User: The target is a bacterial PTS EIIB type-2 domain-containing protein.

Target sequence: MKNILLACGSGIATSTAVNGKISKVLDDNGYKGKYKITQCKISETPNKASNYDFLISTTVIPKDLDCESVSGVCFLTGVNTKPTIDRILELMEK

Starting nanobody: EVQLVESGGGLVQPGGSLRLSCAASGFDFDLVWMSWVRQAPGKGLEWVATINTTGESTYYVDSVKGRFTISRDNAKKSLYLQMNSLRAEDTAVYYCARTGAVSLRTGKVPPDLHRGQGTLVTVSS

Co-folded model of the target and the binder:
């Protein structure tokens, strides 16, 4: 079970859409039932980061967080998603 | 829906070569890490190799490193395994799978792995 923190700086609708895209990628890769995505505000990440396997953020990531982090901006733009997908999948396999 | 069809197996002598293929459909193949697993007679499933979305990163069980090469053709939605310098212990049914069903860290393969019918490779004199 991988616990993923998803931080967005914008409204709930944007973070829900990004969650859906990440979930589809993970499910297509055969991870259905093997992960949990928890959404939070970016300001909450310093307090929450150590409880998660990694963070995906659609905004600026605070320095010195106590977990691995990945930019998820490509899921907002729809451009150049493969490098980010590969990084997420690498973190799923750690 | 999700379909995986393996092919290319056969009978080959030790030291020989085979190229396995897997045709995939029902999911976004280009965005999925793919693996080969195998099952020797009377044994459980064993992880063999994994490839990332682009083919730039590949991973192998130690017993096949230097002999097997995993590759993919995203335009054809196809996964391949080039097997060289085959040995008797490589005799197995080979299956392709989406990687999330396999633990790369441990090499564990669940017995309920979603897979096709497999393709039999027999290495014998």
């Amino acid at each position: 079970m991988k616990n993923i923190l998803l931080a967005c700086g914008s409204g709930i609708a944007t973070s829900t859409a990004v969650n859906g895209k990440i979930s589809k990628v993970l499910d297509d890769n055969g991870y259905k039932g093997k992960y949990k995505i928890t959404q939070c505000k970016i300001s909450e990440t310093p307090n929450k980061a150590s409880n998660y396997d990694f963070l995906i953020s659609t905004t600026v990531i605070p320095k010195d967080l106590d977990c691995e982090s990945v930019s998820g901006v490509c899921f907002l733009t729809g451009v150049n998603t493969k490098p980010t997908i590969d990084r997420i999948l690498e973190l799923m396999e750690k | 829906e999700v379909q995986l069809v393996e092919s290319g197996g056969g009978l080959v002598q030790p030291g020989g070569s085979l190229r396995l293929s897997c045709a995939a459909s029902g999911f976004d193949f280009d965005l999925v890490w793919m693996s080969w697993v195998r099952q020797a007679p009377g044994k459980g499933l064993e992880w063999v190799a994994t490839i990332n979305t682009t083919g730039e990163s590949t991973y192998y069980v130690d017993s096949v490193k230097g002999r097997f090469t995993i590759s993919r053709d995203n335009a054809k939605k196809s996964l391949y395994l080039q097997m060289n310098s085959l040995r008797a212990e490589d005799t197995a049914v080979y299956y392709c799978a989406r990687t999330g069903a396999v633990s790369l860290r441990t090499g564990k393969v669940p017995p309920d792995l979603h897979r096709g019918q497999g393709t039999l490779v027999t290495v014998s004199s």

Advisor: All structures and binding changes discussed here are computed predictions, not measurements.

User: What does F27H do? The binder's Phe27, in CDR1, only grazes target Asp28.

Advisor: Predicted binding is about the same, so the starting design remains the current lead. His27 finds no stable contact, though binder Asp30 gains a salt bridge to target Lys82.

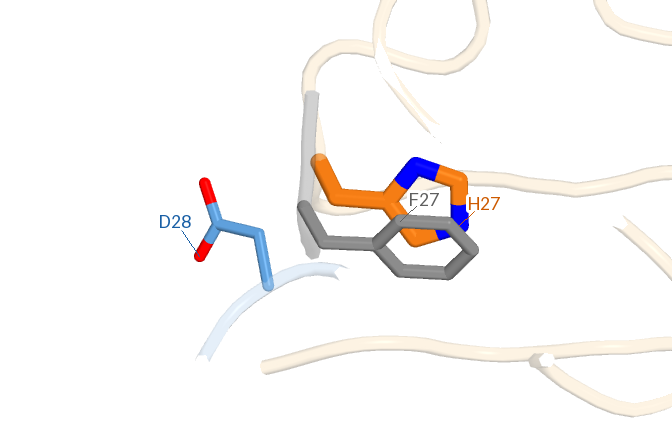
F27H beside target Asp28, with the old side chain gray, the new one orange and target residues blue. Each close-up shows one of several predicted models, with close polar atoms joined by dashes; the description keeps to bonds found in a majority of the models.

User: And W33K? Trp33 hydrogen-bonds to target Asn29 and Asp86 and lies against Asp86, Leu89 and Glu90.

Advisor: The modelled interaction gets weaker. Lys33 keeps only the backbone bond to Asn29 and the Leu89 contact. A slender lysine probably cannot replace the broad indole ring.

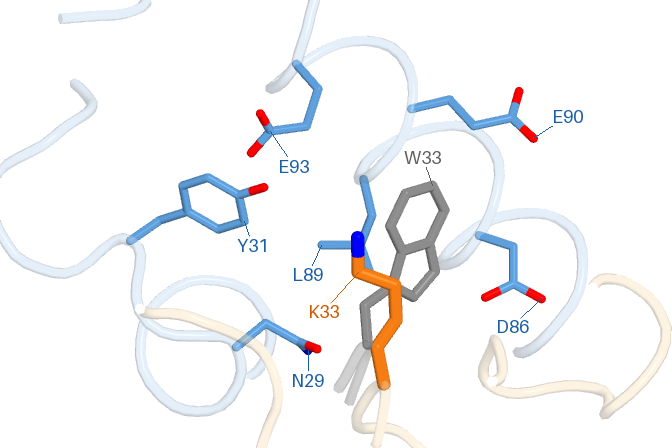
W33K with target Asn29, Asp86, Leu89 and Glu90.

User: In CDR2, Asn52 hydrogen-bonds to target Asp86. What about N52Q?

Advisor: It ranks about level and is not kept. The longer amide bonds to target Glu90 instead, while binder Thr54 picks up Asp86, apparently an even trade.

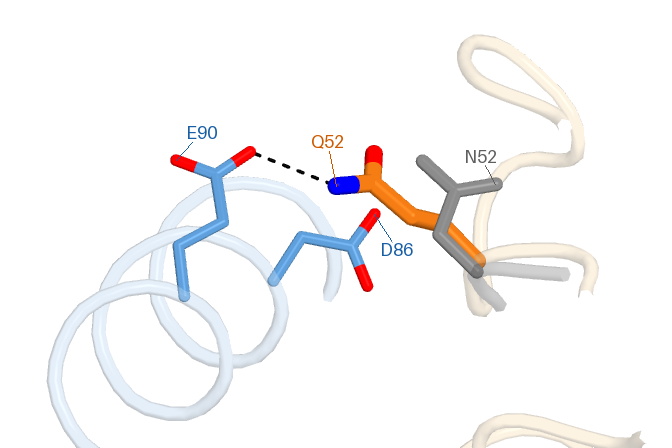
N52Q with target Asp86 and Glu90.

User: How does V32Y+R98S+R105K fare? Val32 rests on target Asp28 and Asn29, Arg98 bonds to that aspartate's backbone, and Arg105 brushes target Glu93 and Lys94.

Advisor: Predicted binding is far weaker. The binder cannot be placed reliably, so no contacts explain the drop or single out a mutation.

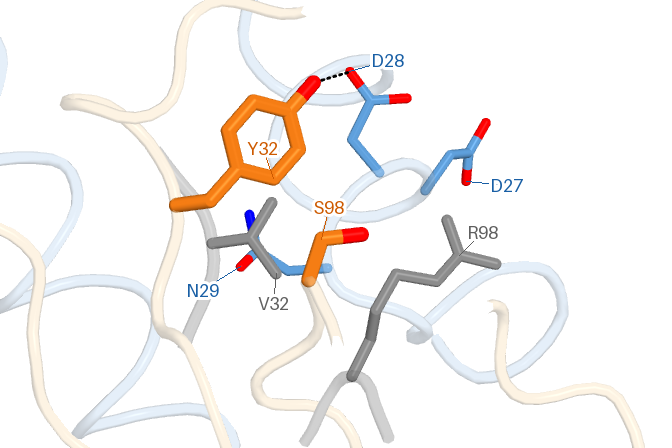
V32Y+R98S near target Asp27, Asp28 and Asn29.

User: What about R98L+G100S+L104F in CDR3? Arg98 bonds to target Asp28, the Gly100 backbone to target Asn29 and Lys34, and the Leu104 backbone to target Glu93.

Advisor: This design ranks lower. Ser100 adds bonds to the target backbone at Asn29 and Gly30, but those to Asp28, Lys34 and Glu93 disappear, which may outweigh the gain.

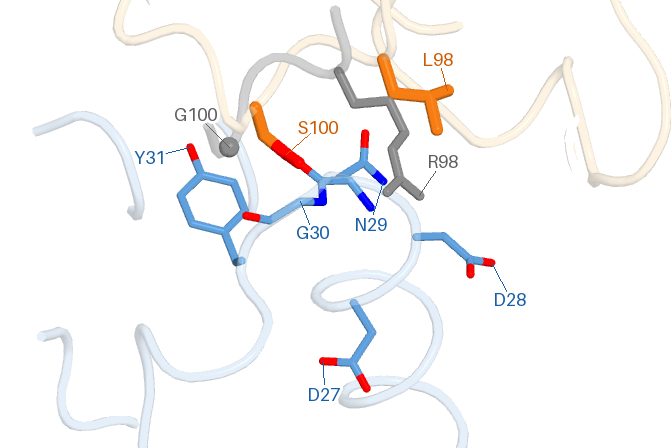
R98L+G100S along target Asp27 through Tyr31.

User: And W33F+T54W+S103K? Trp33 covers target Asp86, Leu89 and Glu90, while Thr54 skims target Lys82 and Asp86, and Ser103 skims target Glu93.

Advisor: The combination is expected to reduce affinity sharply. Phenylalanine lacks tryptophan's hydrogen-bond donor, but without a dependable model of the complex, the cause stays open.

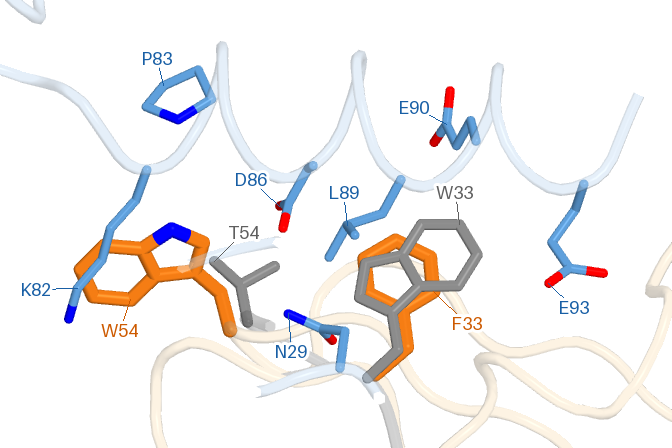
W33F+T54W with target Lys82, Asp86, Leu89 and Glu90.

User: Thr99 lightly touches target Asn29 and Glu93. What does T99N do?

Advisor: The modelled interaction gets stronger, and this becomes the current lead. Asn99 hydrogen-bonds to Glu93, probably because its amide reaches farther than threonine's hydroxyl.

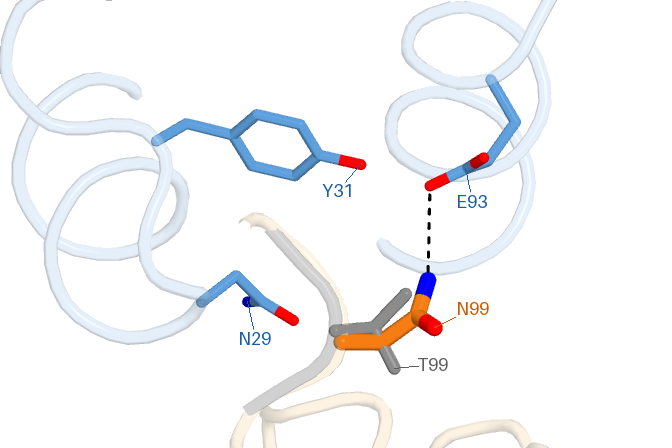
T99N with target Asn29, Tyr31 and Glu93.

User: With Asn99 in place, what about G100E? Gly100 pairs backbone to backbone with target Asn29.

Advisor: It is predicted to weaken binding. Glu100 meets target Gly30, but the backbone pairing goes, as does binder Arg98's bond to target Asp28. A larger, acidic residue may fit poorly against this target loop.

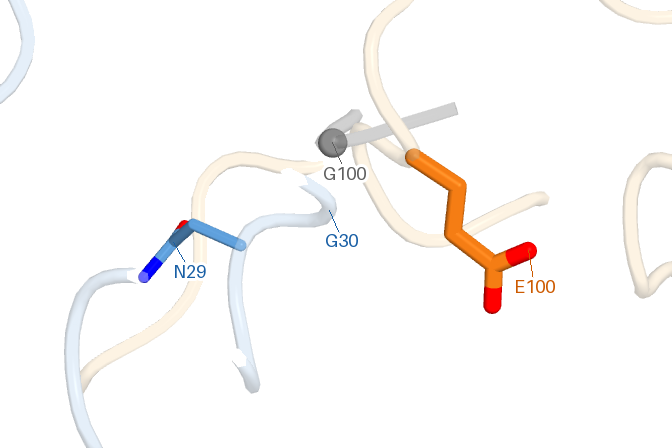
G100E near target Asn29 and Gly30, with the old binder superimposed on the new pose.

User: How about L31H+N52H+R98Y? Leu31 sits against target Lys82 and Ile85, while Asn52 and Arg98 bond to target Asp86 and Asp28, respectively.

Advisor: It ranks far lower. The binder shifts: His31 loses Lys82, His52 bonds to target Glu90 instead, Tyr98 hardly reaches Asp28, and Asn99 loses its bond to target Glu93. The shift may be responsible, but no mutation is isolated.

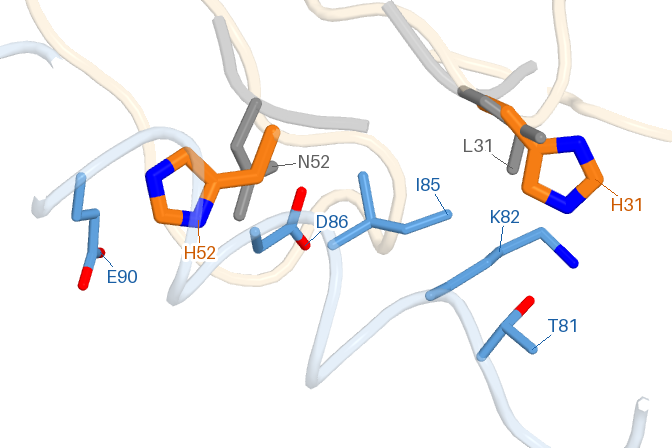
L31H+N52H with target Lys82, Ile85, Asp86 and Glu90.

User: Binder Asp30 just reaches target Lys82. Does D30E matter?

Advisor: Predicted binding is essentially unchanged, so Asp30 stays. Glu30 leans on Lys82 and binder Asp28 forms a salt bridge with target Lys24, contacts perhaps too exposed to add much.

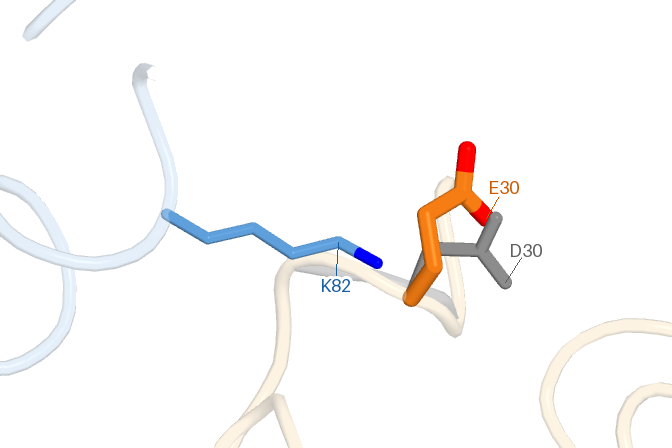
D30E beside target Lys82.

User: And D28Y? The binder's Asp28 has only marginal contact with the target's Asp28.

Advisor: The modelled interaction weakens. Tyr28 lies against target Lys24, and binder Asp30 pairs with target Lys82. These added contacts do not explain the decline.

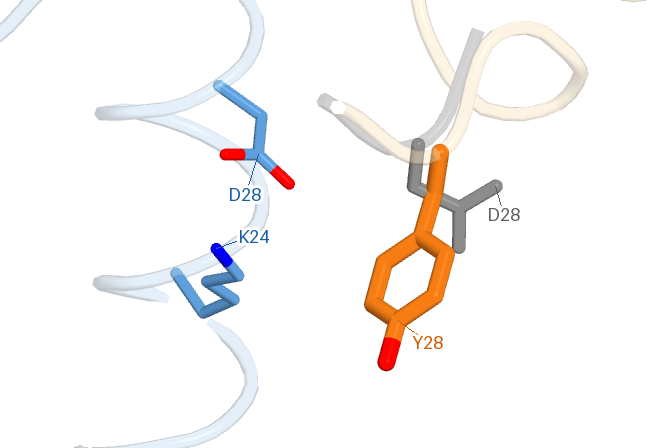
D28Y with target Lys24 and Asp28.

User: What happens with T54S+N99Y+L104F? Thr54 grazes target Lys82 and Asp86, while Asn99 and the Leu104 backbone bond to target Glu93.

Advisor: It ranks below the current lead. Ser54 has no lasting contact, and Tyr99 still bonds to Glu93 while touching target Tyr31. Phe104 again lacks its backbone bond, a possible cause, although L104F never appears alone.

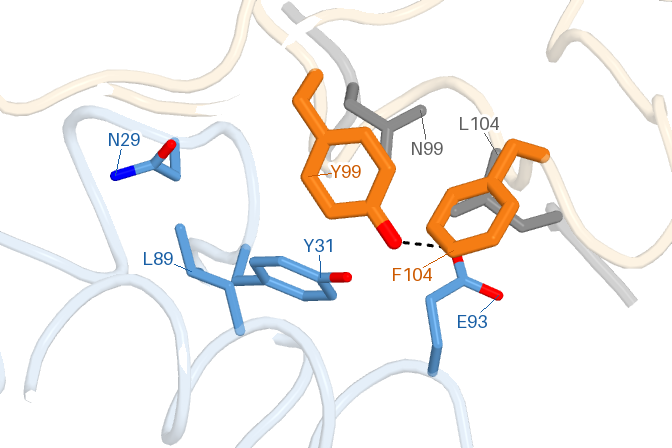
N99Y+L104F with target Tyr31, Leu89 and Glu93.

User: And W33M+R98H+R105E? Trp33 spans target Asp86, Leu89 and Glu90, Arg98 bonds to target Asp28, and Arg105 now rests on target Lys94.

Advisor: Predicted binding is much weaker, with no trustworthy placement. Losing the indole and two positive charges plausibly suits this acidic surface badly.

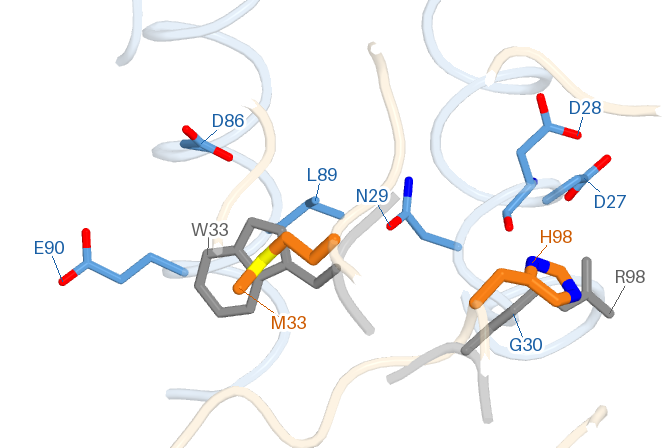
W33M+R98H with target Asp28, Asn29, Asp86, Leu89 and Glu90.

User: What about N99T+A101I+G107Q? Asn99 bonds to target Glu93, Ala101 brushes target Asn29, Gly30 and Lys34, and binder Gly107 has no regular partner.

Advisor: This is expected to reduce affinity. Thr99 gives up the Glu93 bond, while Ile101 and Gln107 add no contacts. The reversion is the likeliest cause, given the earlier T99N result.

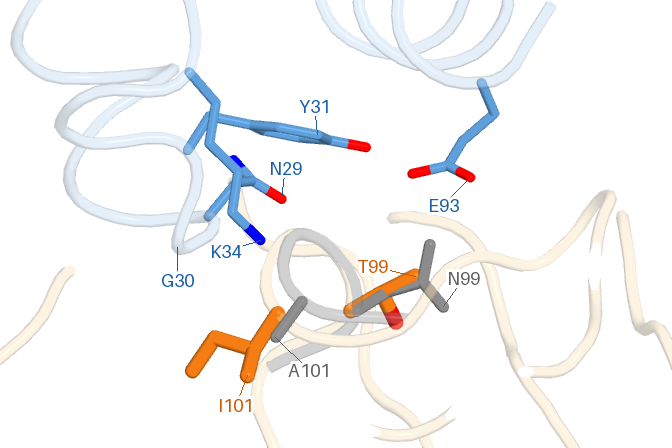
N99T+A101I with target Asn29, Gly30, Lys34 and Glu93.

User: How does F27R+D30E+R98K compare? Phe27 and Asp30 skim target Asp28 and Lys82, respectively, and Arg98 bonds to the target's Asp28 backbone.

Advisor: It ranks lower. Arg27 finds no steady partner, Glu30 meets Lys82, and Lys98 loses the bond. Binder Leu31 and Asn99 also lose hydrogen bonds. D30E alone is neutral, so suspicion falls on the other two mutations.

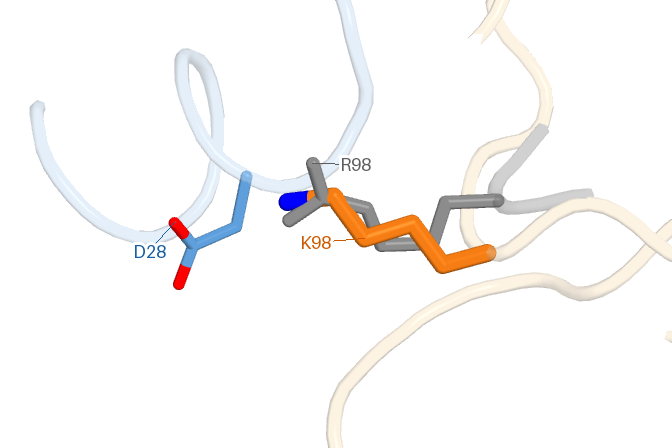
R98K beside target Asp28, with the old binder superimposed on the new pose.

User: Val32 sits against target Asp28 and Asn29. What does V32Q do?

Advisor: The modelled interaction gets far weaker. Gln32 touches the same residues, but binder Leu31 and Asn99 lose their bonds to target Asn29 and Glu93. The longer, polar side chain probably disturbs the fit of its neighbours.

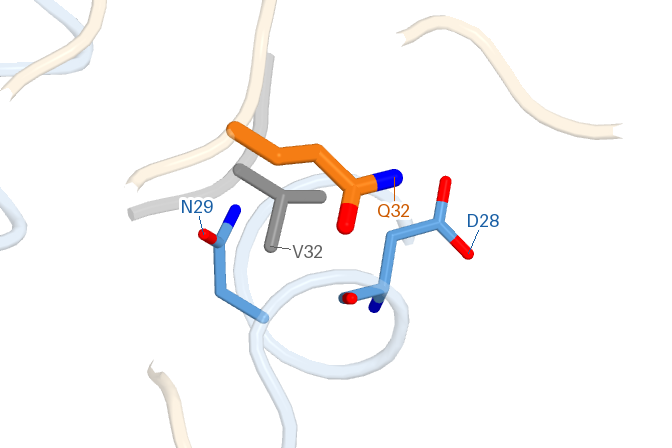
V32Q with target Asp28 and Asn29.

User: And A101Q? Ala101 makes only glancing contact with target Asn29, Gly30 and Lys34.

Advisor: It is predicted to strengthen binding and joins T99N in the current lead. Gln101 touches those residues just as lightly, so the contacts leave the gain unexplained.

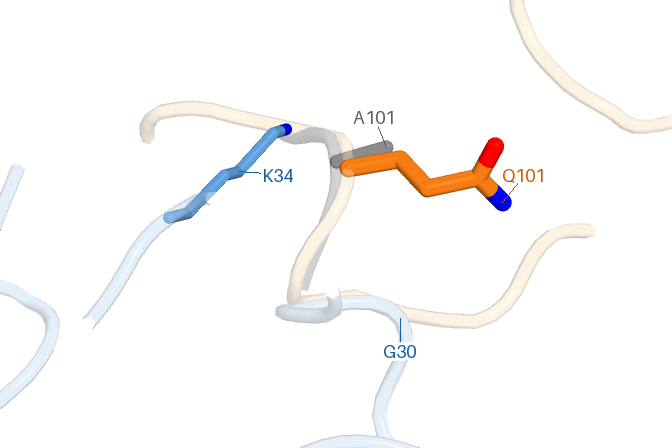
A101Q with target Gly30 and Lys34.

User: What about Q101P+V102G+L113I? Gln101 skims that same target patch, Val102 grazes target Glu93, and Leu113 has no stable contact.

Advisor: This design ranks higher and becomes the current lead. Pro101 nestles against target Gly30 and Tyr31, and the Gly102 backbone bonds to Glu93. Binder Arg98 trades its hydrogen bond for a salt bridge with target Asp28, while Asn99 loses its Glu93 bond and Leu31 leaves target Lys82. Proline and glycine may reshape CDR3 favorably, though no mutation can take sole credit.

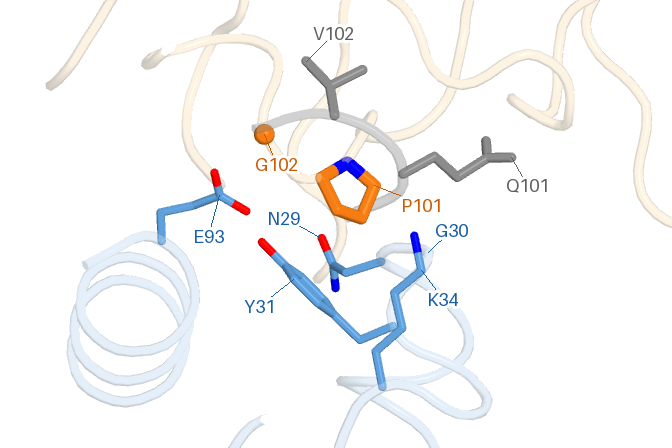
Q101P+V102G with target Gly30, Tyr31 and Glu93.

User: Which design ranks highest overall?

Advisor: The one carrying T99N+A101P+V102G+L113I, whose predicted binding is far stronger than the starting design's, with a confidently modelled interface.

Final sequence: EVQLVESGGGLVQPGGSLRLSCAASGFDFDLVWMSWVRQAPGKGLEWVATINTTGESTYYVDSVKGRFTISRDNAKKSLYLQMNSLRAEDTAVYYCARNGPGSLRTGKVPPDIHRGQGTLVTVSS

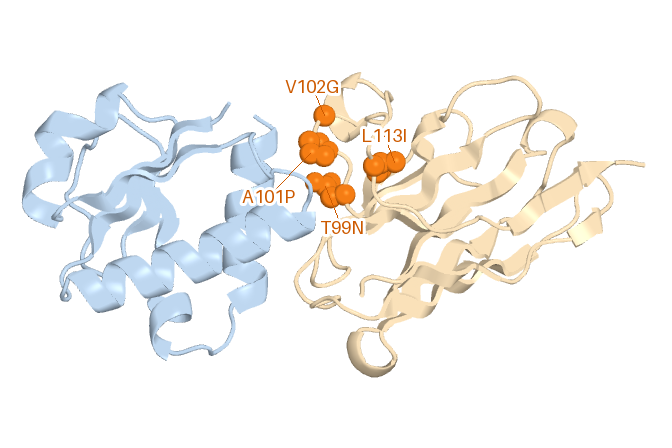
The final complex, with the target pale blue, the binder pale orange and side chains that differ from the start as orange spheres.

User: What does this target want from a binder?

Advisor: The predictions favor gripping both the target's Asp28 to Tyr31 stretch and its helix from Lys82 to Glu93. In CDR1, that means hydrophobic Leu31 against target Ile85, compact Val32, and Trp33 with its broad ring and hydrogen-bond donor. In CDR2, small polar Asn52 and Thr53 engage target Asp86, with glutamine tolerated at 52.

In CDR3, they favor positively charged Arg98 facing target Asp28, and the amide of Asn99, which ends up bonding to target Asn29 and Tyr31. Gly100, Pro101 and Gly102 appear to let the loop lie close to the target.

They argue against lysine at binder position 33, glutamine at 32, glutamate at 100 and tyrosine at 28. Every design replacing Arg98 also ranks lower, though always with other mutations present. Extra contacts with target Lys24 or Lys82 bring no consistent predicted benefit.